Interviewer: The target is a GNAT family N-acetyltransferase from Anaerococcus, and the binder is a nanobody.
Target sequence: MYRQENPRIYIEKINRQTAMDLKYWGKFEDPRLSGYNYGDLSDFEINFWYNSVSTPRKRYFAVKKSEDDRFIGFLGLKNYNPLTKRSKLGIVFDPNYVSDGFGYEAMNQFLDYYFIVLKFKEMLLEVNLFNERAINLYKKLGFKECGYTSEIFENQKIDVDERYFEKKHDIIYSKILIMNLKKDDYYEL
Starting nanobody, the first reference: QVQLQESGGGSVQPGGSLTLSCAASGYGVSYLNRGWFRQAPGKENEGVAAIDSEEGKATYADSVKGRFTISRDNAKDTVYLRMNSLKPEDTAIYYCASDSSGVRLRLDFDYWGQGTQVTVSS

The two are predicted to dock like this:
Amino acid sequence: MYRQENPRIYIEKINRQTAMDLKYWGKFEDPRLSGYNYGDLSDFEINFWYNSVSTPRKRYFAVKKSEDDRFIGFLGLKNYNPLTKRSKLGIVFDPNYVSDGFGYEAMNQFLDYYFIVLKFKEMLLEVNLFNERAINLYKKLGFKECGYTSEIFENQKIDVDERYFEKKHDIIYSKILIMNLKKDDYYEL
Amino acid sequence: QVQLQESGGGSVQPGGSLTLSCAASGYGVSYLNRGWFRQAPGKENEGVAAIDSEEGKATYADSVKGRFTISRDNAKDTVYLRMNSLKPEDTAIYYCASDSSGVRLRLDFDYWGQGTQVTVSS
């Protein structure tokens, strides 16, 4: 079991006041990551986002720095199913706080909550195949590849790299890796 | 390609009503969140109303709450903005927009219509 004395971050349920701090987030320069530039959202768009993640089938959490309570990331459970004990993870960090190990720390804290407190048995996620850094993080946490899909990509003005994307009928699709993590496999690491 | 076509704009006296329509066409349009934005002369673009694709939950700007209603007809891939109790301040070009609710929960209104004029004057 992962443990860290004096953790740099803590996790709590997200509220509207915290969500409004998304507008202070940084910006990715990679056009394939433009869909994660939450700092560009207006107050209206943030309110729409918050309302859309505050539904019975979703559970969203803020990642905050212990030092100053700064909102630096969020984790979300989609397809939240207390009967099957499965859900799908979404995770996003402020571009200013990527590459500092916060993602790994947040995921280890959250997985303990998810498996031990919520008593869930399996976590799923979907990740764009181009996002090799995220895929490597998930593998380090013990996630295993379990499928592939594709979805219409939000940025239709990118250059198509056929390793990661495909174009059908003038529509760009992103190749998506599906991964899972089971409780027993996580704690045997 | 996703294409959005607005209709229903026009002129009306204060207190009047209009309903705007936005028909969507293209692959995957049923999975997109939809919204209405407006731009008045000399002002910045502002969000008016949006409706999520998964559960149909609506969000409104404070300036239009209680007067405007957004709704969605999935069989026709069309969203509507019913505008009641119109005020001169509602005069603007109204744009239909859509985003993606795909793998990442991201709100970028990436696709926009050409706009329809709404004018509220005596």
């Amino acid at each position: 079991m992962y443990r860290q004395e004096n953790p740099r971050i803590y996790i709590e349920k997200i509220n509207r006041q915290t969500a409004m701090d998304l507008k202070y987030w940084g910006k990715f320069e990679d056009p394939r990551l433009s869909g994660y530039n939450y700092g560009d959202l207006s107050d209206f768009e943030i309110n729409f986002w918050y309302n859309s993640v505050s539904t019975p089938r979703k559970r969203y959490f803020a990642v905050k720095k212990s030092e100053d309570d700064r909102f630096i990331g969020f984790l979300g459970l989609k397809n939240y199913n207390p009967l099957t004990k499965r859900s799908k993870l979404g995770i996003v960090f402020d571009p200013n706080y990527v590459s500092d190990g916060f993602g790994y720390e947040a995921m280890n804290q959250f997985l303990d909550y998810y498996f031990i407190v919520l008593k869930f048995k399996e976590m799923l996620l979907e990740v764009n195949l181009f996002n090799e850094r995220a895929i490597n993080l998930y593998k380090k946490l013990g996630f295993k590849e379990c499928g592939y899909t594709s979805e219409i990509f939000e940025n239709q003005k990118i250059d198509v790299d056929e390793r990661y994307f495909e174009k059908k009928h003038d529509i760009i699709y992103s190749k998506i890796l599906i991964m899972n993590l089971k409780k027993d496999d996580y704690y045997e690491l | 390609q996703v294409q959005l076509q607005e209709s229903g704009g026009g002129s009306v006296q204060p207190g009047g009503s209009l309903t705007l329509s936005c028909a969507a066409s293209g692959y995957g349009v049923s999975y997109l969140n939809r919204g209405w934005f407006r731009q008045a002369p000399g002002k910045e673009n502002e969000g008016v109303a949006a409706i999520d694709s998964e559960e149909g939950k609506a969000t409104y700007a404070d300036s239009v709450k209680g007067r405007f209603t957004i709704s969605r007809d999935n069989a026709k891939d069309t969203v509507y903005l019913r505008m009641n109790s119109l005020k001169p301040e509602d005069t603007a070009i109204y744009y239909c927009a859509s985003d993606s609710s795909g793998v990442r929960l991201r709100l970028d209104f990436d696709y926009w219509g050409q706009g329809t004029q709404v004018t509220v004057s005596s």
Every structure and every effect on binding discussed here is computed by a model; none of it is a laboratory result. The first mutation is R104G, in CDR3. What does R104 do beforehand, and what happens without it?

Designer: In the reference, R104 only grazes the target's E126 and N128. The G104 mutant ranks level with the reference, which stays in place. The glycine has just a marginal contact with the target's Y36, while the binder's S100 gains a hydrogen bond to the backbone of the target's E154. Probably little changes because the arginine had so little engagement to lose.

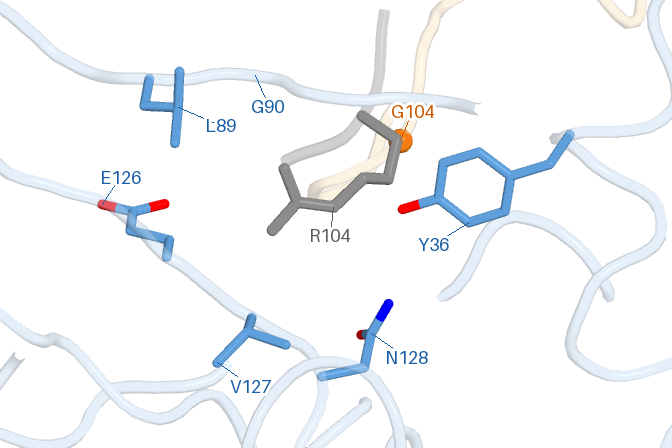
R104G in close-up, with the old side chain in gray, the new residue in orange and target residues including Y36, E126 and N128 in blue. Each close-up shows one of several predicted models, with close polar atoms joined by dashes; only those that persist from model to model count as bonds in the text.

Interviewer: Next is Y27F, in CDR1. It removes only a hydroxyl. What was the tyrosine touching?

Designer: Y27 packs against the target's I152. The predicted ranking is essentially unchanged, so the reference stays. F27 has no lasting contact with the target, though the backbone of the binder's R106 picks up a hydrogen bond to the target's Y38. The hydroxyl made no listed hydrogen bond, which may be why its removal costs so little.

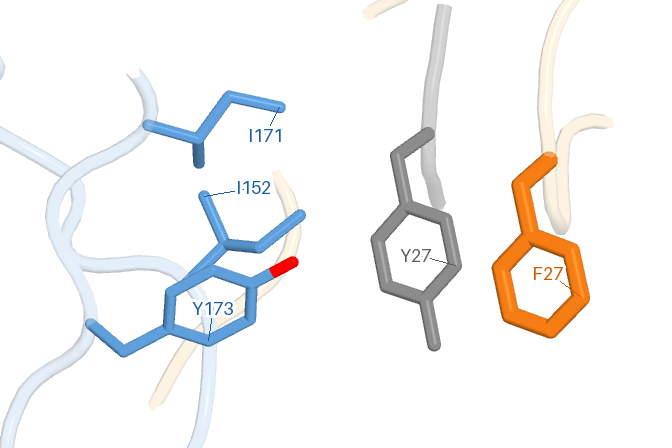
Y27F in close-up, beside I152, I171 and Y173 of the target.

Interviewer: Then D52S, in CDR2. This trades an acid for a small, neutral side chain. Where does D52 sit?

Designer: It rests against the target's F48, an aromatic residue on a helix. The modelled interface neither improves nor deteriorates to any real degree, and the reference is kept. S52 still packs on F48. Both side chains are small, so the likely reading is that the negative charge matters little here.

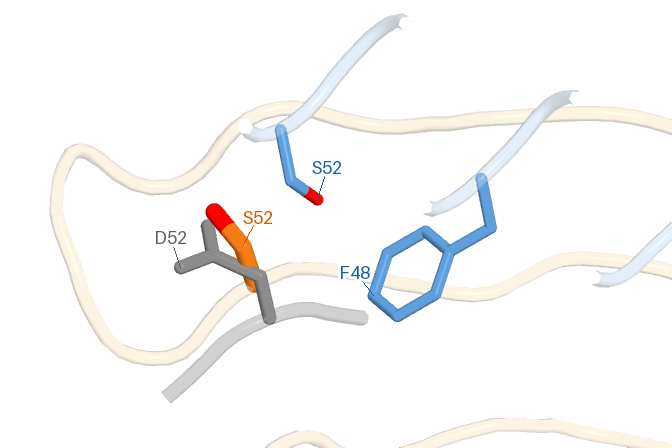
D52S in close-up, with F48 and S52 of the target.

Interviewer: What about an aromatic at the same place? D52Y starts from the same aspartate, packed on the target's F48.

Designer: This mutant ranks far lower, and D52 is retained in the reference. The model cannot settle on a binding arrangement it trusts, so there are no new contacts to interpret. Since serine was tolerated, the added bulk of tyrosine is a more likely culprit than the lost charge.

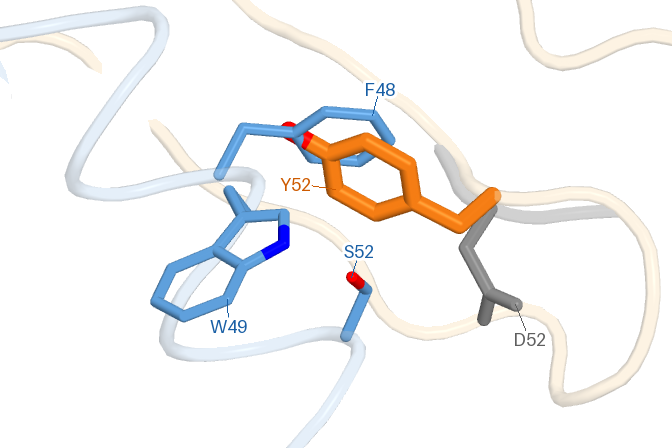
D52Y laid onto the earlier design's pose, near F48, W49 and S52 of the target.

Interviewer: Another aromatic, two residues along in CDR2: E54W. What does the glutamate contribute?

Designer: E54 forms a salt bridge with the target's K58. With tryptophan there, the modelled interface deteriorates severely, and the reference is not replaced. Again no reliable placement emerges, so no contacts of W54 can be described. A neutral tryptophan cannot pair with the lysine's positive charge, which probably contributes to the loss.

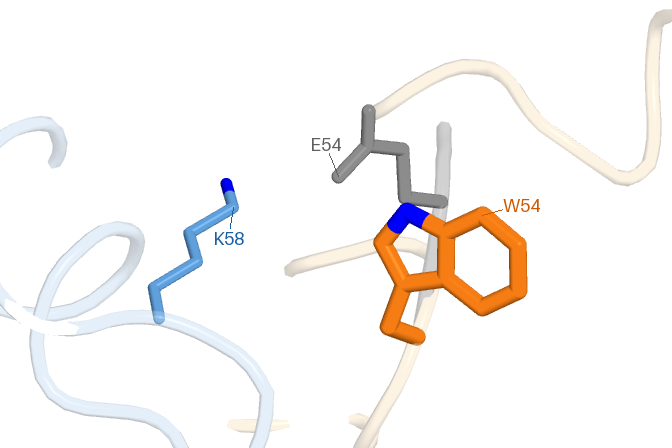
E54W in close-up, with K58 of the target.

Interviewer: Back to CDR3 for R106S. This arginine looks busy. What does it hold?

Designer: It packs on the target's G35, N37 and Y38, and its side chain hydrogen-bonds to the backbone of N37. Even so, the S106 mutant ranks about equal, and the reference is unchanged. The serine side chain hydrogen-bonds to the backbone of the target's G35 and packs on G35 and Y38, while its own backbone hydrogen-bonds to Y38. Elsewhere, the binder's R104 now packs on the target's E154. Serine is also polar, so it can plausibly replace some of the arginine's hydrogen bonding.

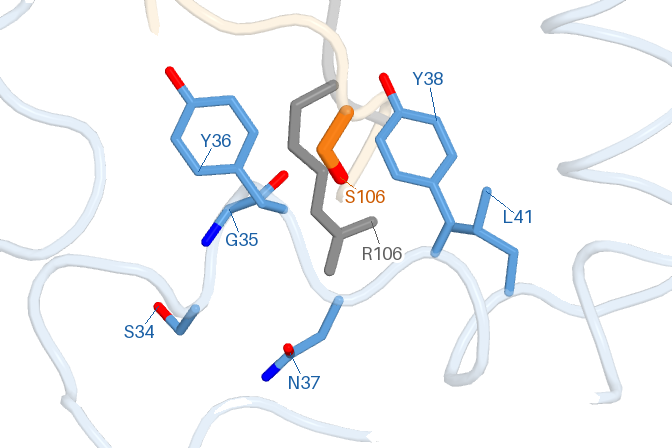
R106S in close-up, among target residues including G35, N37 and Y38.

Interviewer: K57I is in CDR2 and replaces a charged chain with a greasy one. What would be given up?

Designer: K57 packs on the target's N51 and hydrogen-bonds to that residue's backbone. The mutant ranks higher, so K57I is carried forward and becomes the new reference. I57 loses the hydrogen bond but packs on both N51 and T55 of the target. The binder's R104 also gains packing on G35 and E154, and its L105 on V92. A likely reason is that isoleucine can pack closely without burying a charge.

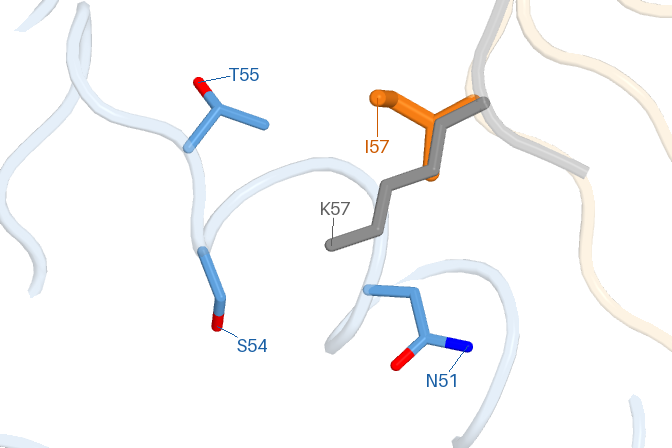
K57I in close-up, with N51, S54 and T55 of the target.

Interviewer: With I57 in place, the next mutation is N33S in CDR1. What is N33 doing?

Designer: It packs on the target's F48. Changing it to serine makes the mutant rank lower, so N33 remains. S33 still touches F48, but CDR3 loses contacts: the backbone hydrogen bonds from the binder's L105 to the target's W49 and from R106 to Y38, plus the packing of L107 on W49. The smaller serine may support the neighbouring contacts less well.

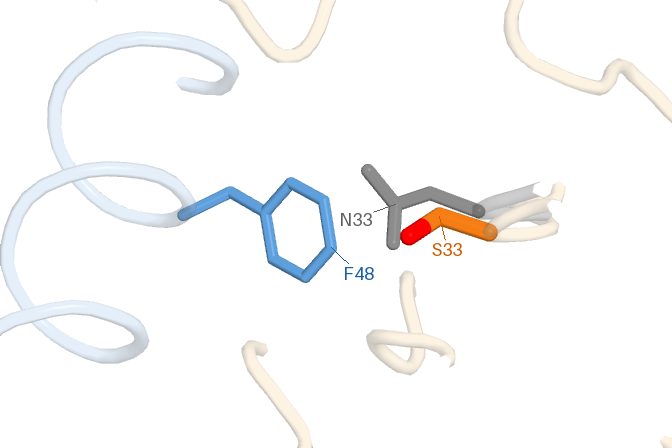
N33S in close-up, with F48 of the target.

Interviewer: Position 52 comes up again, this time as D52W. The aspartate still packs on the target's F48?

Designer: Yes, that contact is the same in the current reference. The tryptophan mutant ranks far lower, and the aspartate stays. As with tyrosine, the model finds no arrangement worth trusting, so contacts cannot explain the details. Excess size is the reason that fits serine, tyrosine and tryptophan alike.

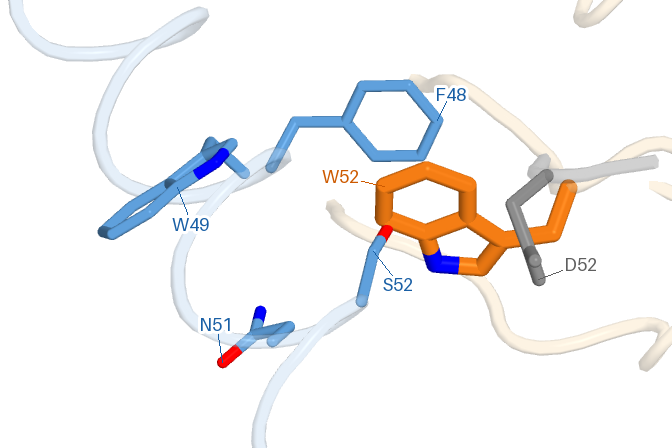
D52W laid onto the earlier design's pose, near F48, W49, N51 and S52 of the target.

Interviewer: Y27M returns to CDR1, with a flexible, non-aromatic side chain. Has the tyrosine's role changed in this reference?

Designer: It is more engaged now, packing on the target's I152, I171 and Y173 and hydrogen-bonding to Y173. Nevertheless, there is no meaningful shift in rank, and the reference holds. M27 makes only slight contact with I152 and Y173. Meanwhile, the binder's D108 no longer sits close to the target's E45, another negative charge. Relief of that repulsion might offset the weaker contacts at position 27.

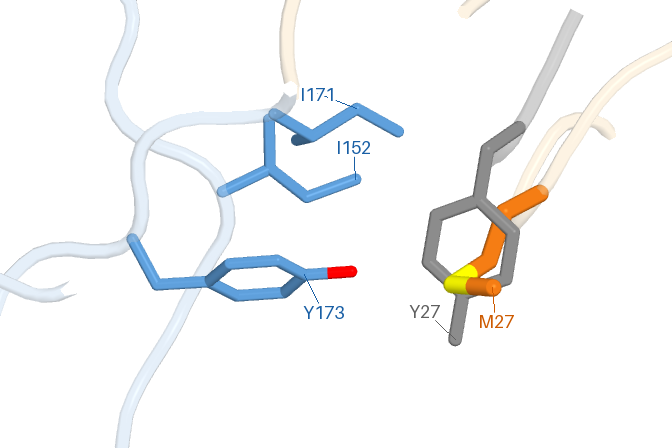
Y27M in close-up, with I152, I171 and Y173 of the target.

Interviewer: Now a pair in CDR2, I51T/I57L. What do the two isoleucines touch?

Designer: I51 has only a marginal contact with the target's F48, while I57 packs on N51 and T55. The double mutant ranks far lower, and neither mutation is kept. T51 is still marginal against F48, and L57 retains T55 but loses N51. The binder's Y27 also loses I152, and E55 loses a hydrogen bond to T55; the close approach of D108 to the target's E45 disappears too. These changes don't fully account for so large a drop, and the pair cannot show which mutation is responsible.

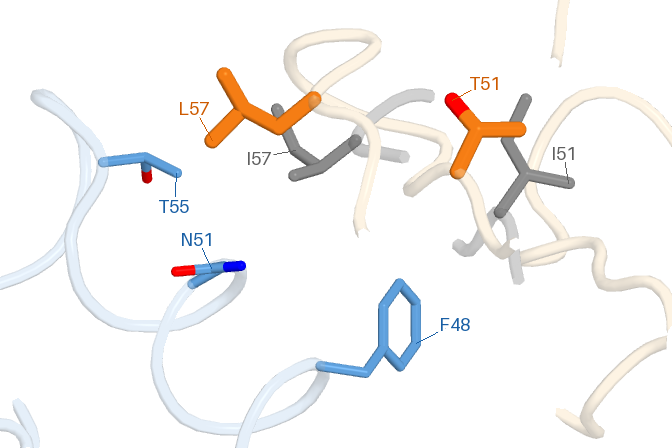
I51T/I57L in close-up, with F48, N51 and T55 of the target.

Interviewer: L107P puts a proline into CDR3. What does the leucine contribute first?

Designer: L107 packs on the target's F48 and W49. The proline mutant ranks far higher, and L107P joins K57I in the new reference. P107 keeps both aromatic contacts and adds L41. The binder's D52 gains packing on the target's S52, and L105 on Y36. There are losses as well: R104 leaves G35, and L105 gives up its packing on F74 and its backbone hydrogen bond to W49. Proline's rigidity may help hold the loop in a suitable shape, while its nonpolar ring suits this greasy patch.

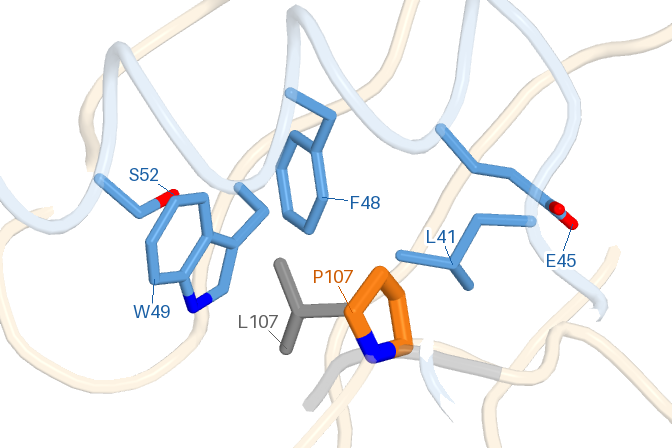
L107P in close-up, with target residues including L41, F48 and W49.

Interviewer: Another pair follows, I51V/L105I, one mutation in CDR2 and one in CDR3. What are the starting contacts?

Designer: I51 is marginal against the target's F48, and L105 packs on G35 and Y36. The pair leaves the ranking roughly where it was, so the reference does not change. V51 remains marginal, while I105 keeps G35 and Y36 and adds E154. The binder's E55 also gains a salt bridge with the target's K58. Both swaps preserve aliphatic character, which probably explains the small net effect.

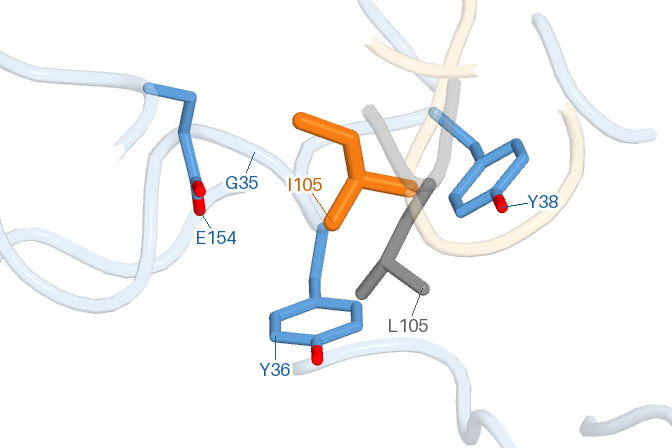
L105I in close-up, with G35, Y36, Y38 and E154 of the target.

Interviewer: N33F revisits CDR1 with a large aromatic. N33 still packs on the target's F48, so might two aromatic rings suit each other?

Designer: The modelled interface deteriorates sharply, and N33 is retained. F33 does pack on F48, and the binder's P107 gains contact with E45. However, D52 loses S52, and E55 loses R57. The contacts explain only part of this, but phenylalanine is bulkier than asparagine and cannot hydrogen-bond through its side chain, so it may fit this spot poorly.

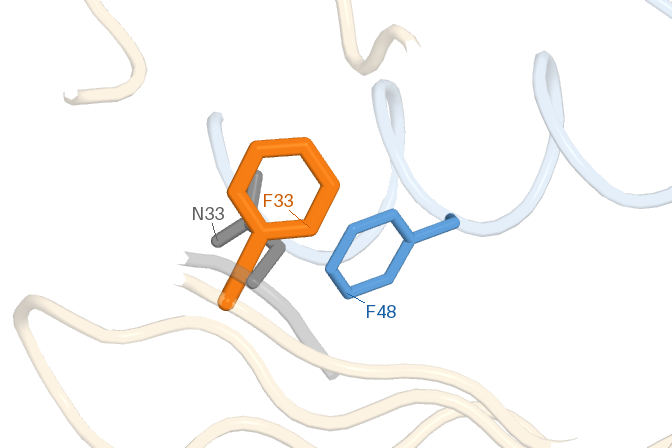
N33F in close-up, with F48 of the target.

Interviewer: Next is S100R/R104G, both in CDR3. What do those residues do in the current reference?

Designer: The side chain of S100 hydrogen-bonds to the backbone of the target's E154; R104 has no lasting contact. The double mutant ranks on a par with the reference, which is kept. R100 packs on I152 instead, and the backbone of G104 hydrogen-bonds to Y38 and W49. Elsewhere in the binder, E55 gains a salt bridge with K58, T59 packs on F44, and V103 packs on S52. The new contacts may simply balance the lost one.

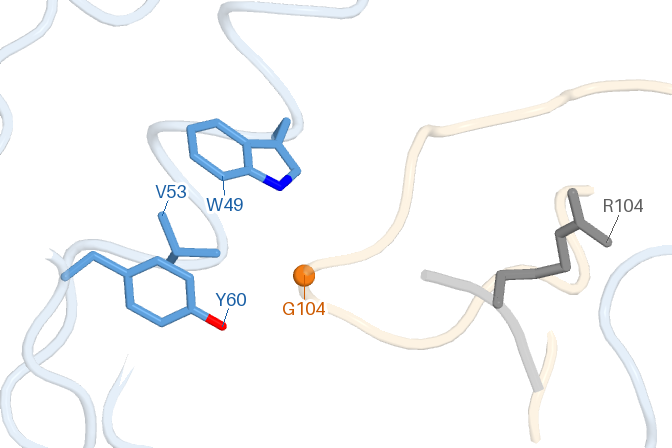
R104G, with the old binder laid onto the new pose, near W49, V53 and Y60 of the target.

Interviewer: And V103I/D108R, also in CDR3? The second mutation reverses a charge.

Designer: V103 has no lasting contact, and D108 only skims the target's E45. Together the mutations make the binder rank higher, and both are carried into the reference. I103 still lacks a steady contact. R108 packs on the target's D40 and L41 and forms a salt bridge with D40. The binder's E55 gains a salt bridge with K58, I57 packs on S52, and F109's backbone hydrogen-bonds to E45, while S100 loses its bond to E154. Opposite charges make D108R the more plausible contributor, but neither mutation was tested alone.

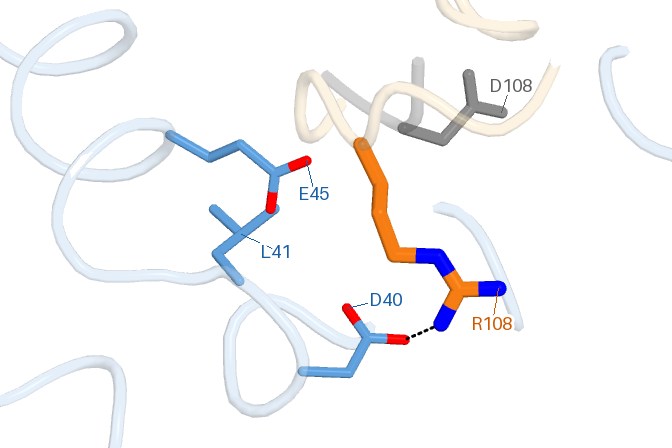
D108R in close-up, with D40, L41 and E45 of the target.

Interviewer: Which design is the overall best, then?

Designer: It is this last reference, carrying K57I, L107P, V103I and D108R. It ranks far higher than the starting nanobody, and the model is confident in its predicted interface.
Final nanobody: QVQLQESGGGSVQPGGSLTLSCAASGYGVSYLNRGWFRQAPGKENEGVAAIDSEEGIATYADSVKGRFTISRDNAKDTVYLRMNSLKPEDTAIYYCASDSSGIRLRPRFDYWGQGTQVTVSS

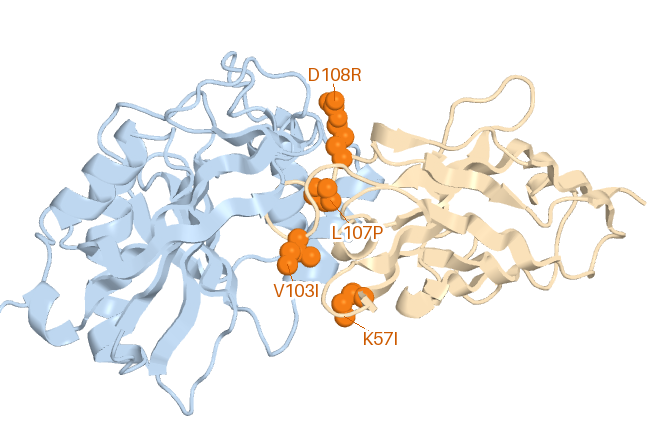
The whole final complex, with the target in pale blue, the binder in pale orange and the side chains that differ from the start as orange spheres.

Interviewer: What does this target want from a binder?

Designer: The predictions favor a compact CDR1 and CDR2 surface around the target's F48. At 33, asparagine does better than either smaller serine or bulky phenylalanine. At 52, a small polar residue is favored, and large aromatics are best avoided. An acid at 54 suits the target's K58; tryptophan there fares badly. At 57, isoleucine is preferred to lysine. Leucine is doubtful, having been tried only alongside I51T.

In CDR3, proline at 107 suits the patch formed by L41, F48 and W49. A positive charge at 108 looks favorable beside D40, with the caveat that V103I came with it.

Other positions seem more forgiving: 27 accepts phenylalanine or methionine, 104 accepts glycine, and 106 accepted serine in the starting design. In the final model, though, R104 pairs with E151 and R106 with D40, so that tolerance may not carry over.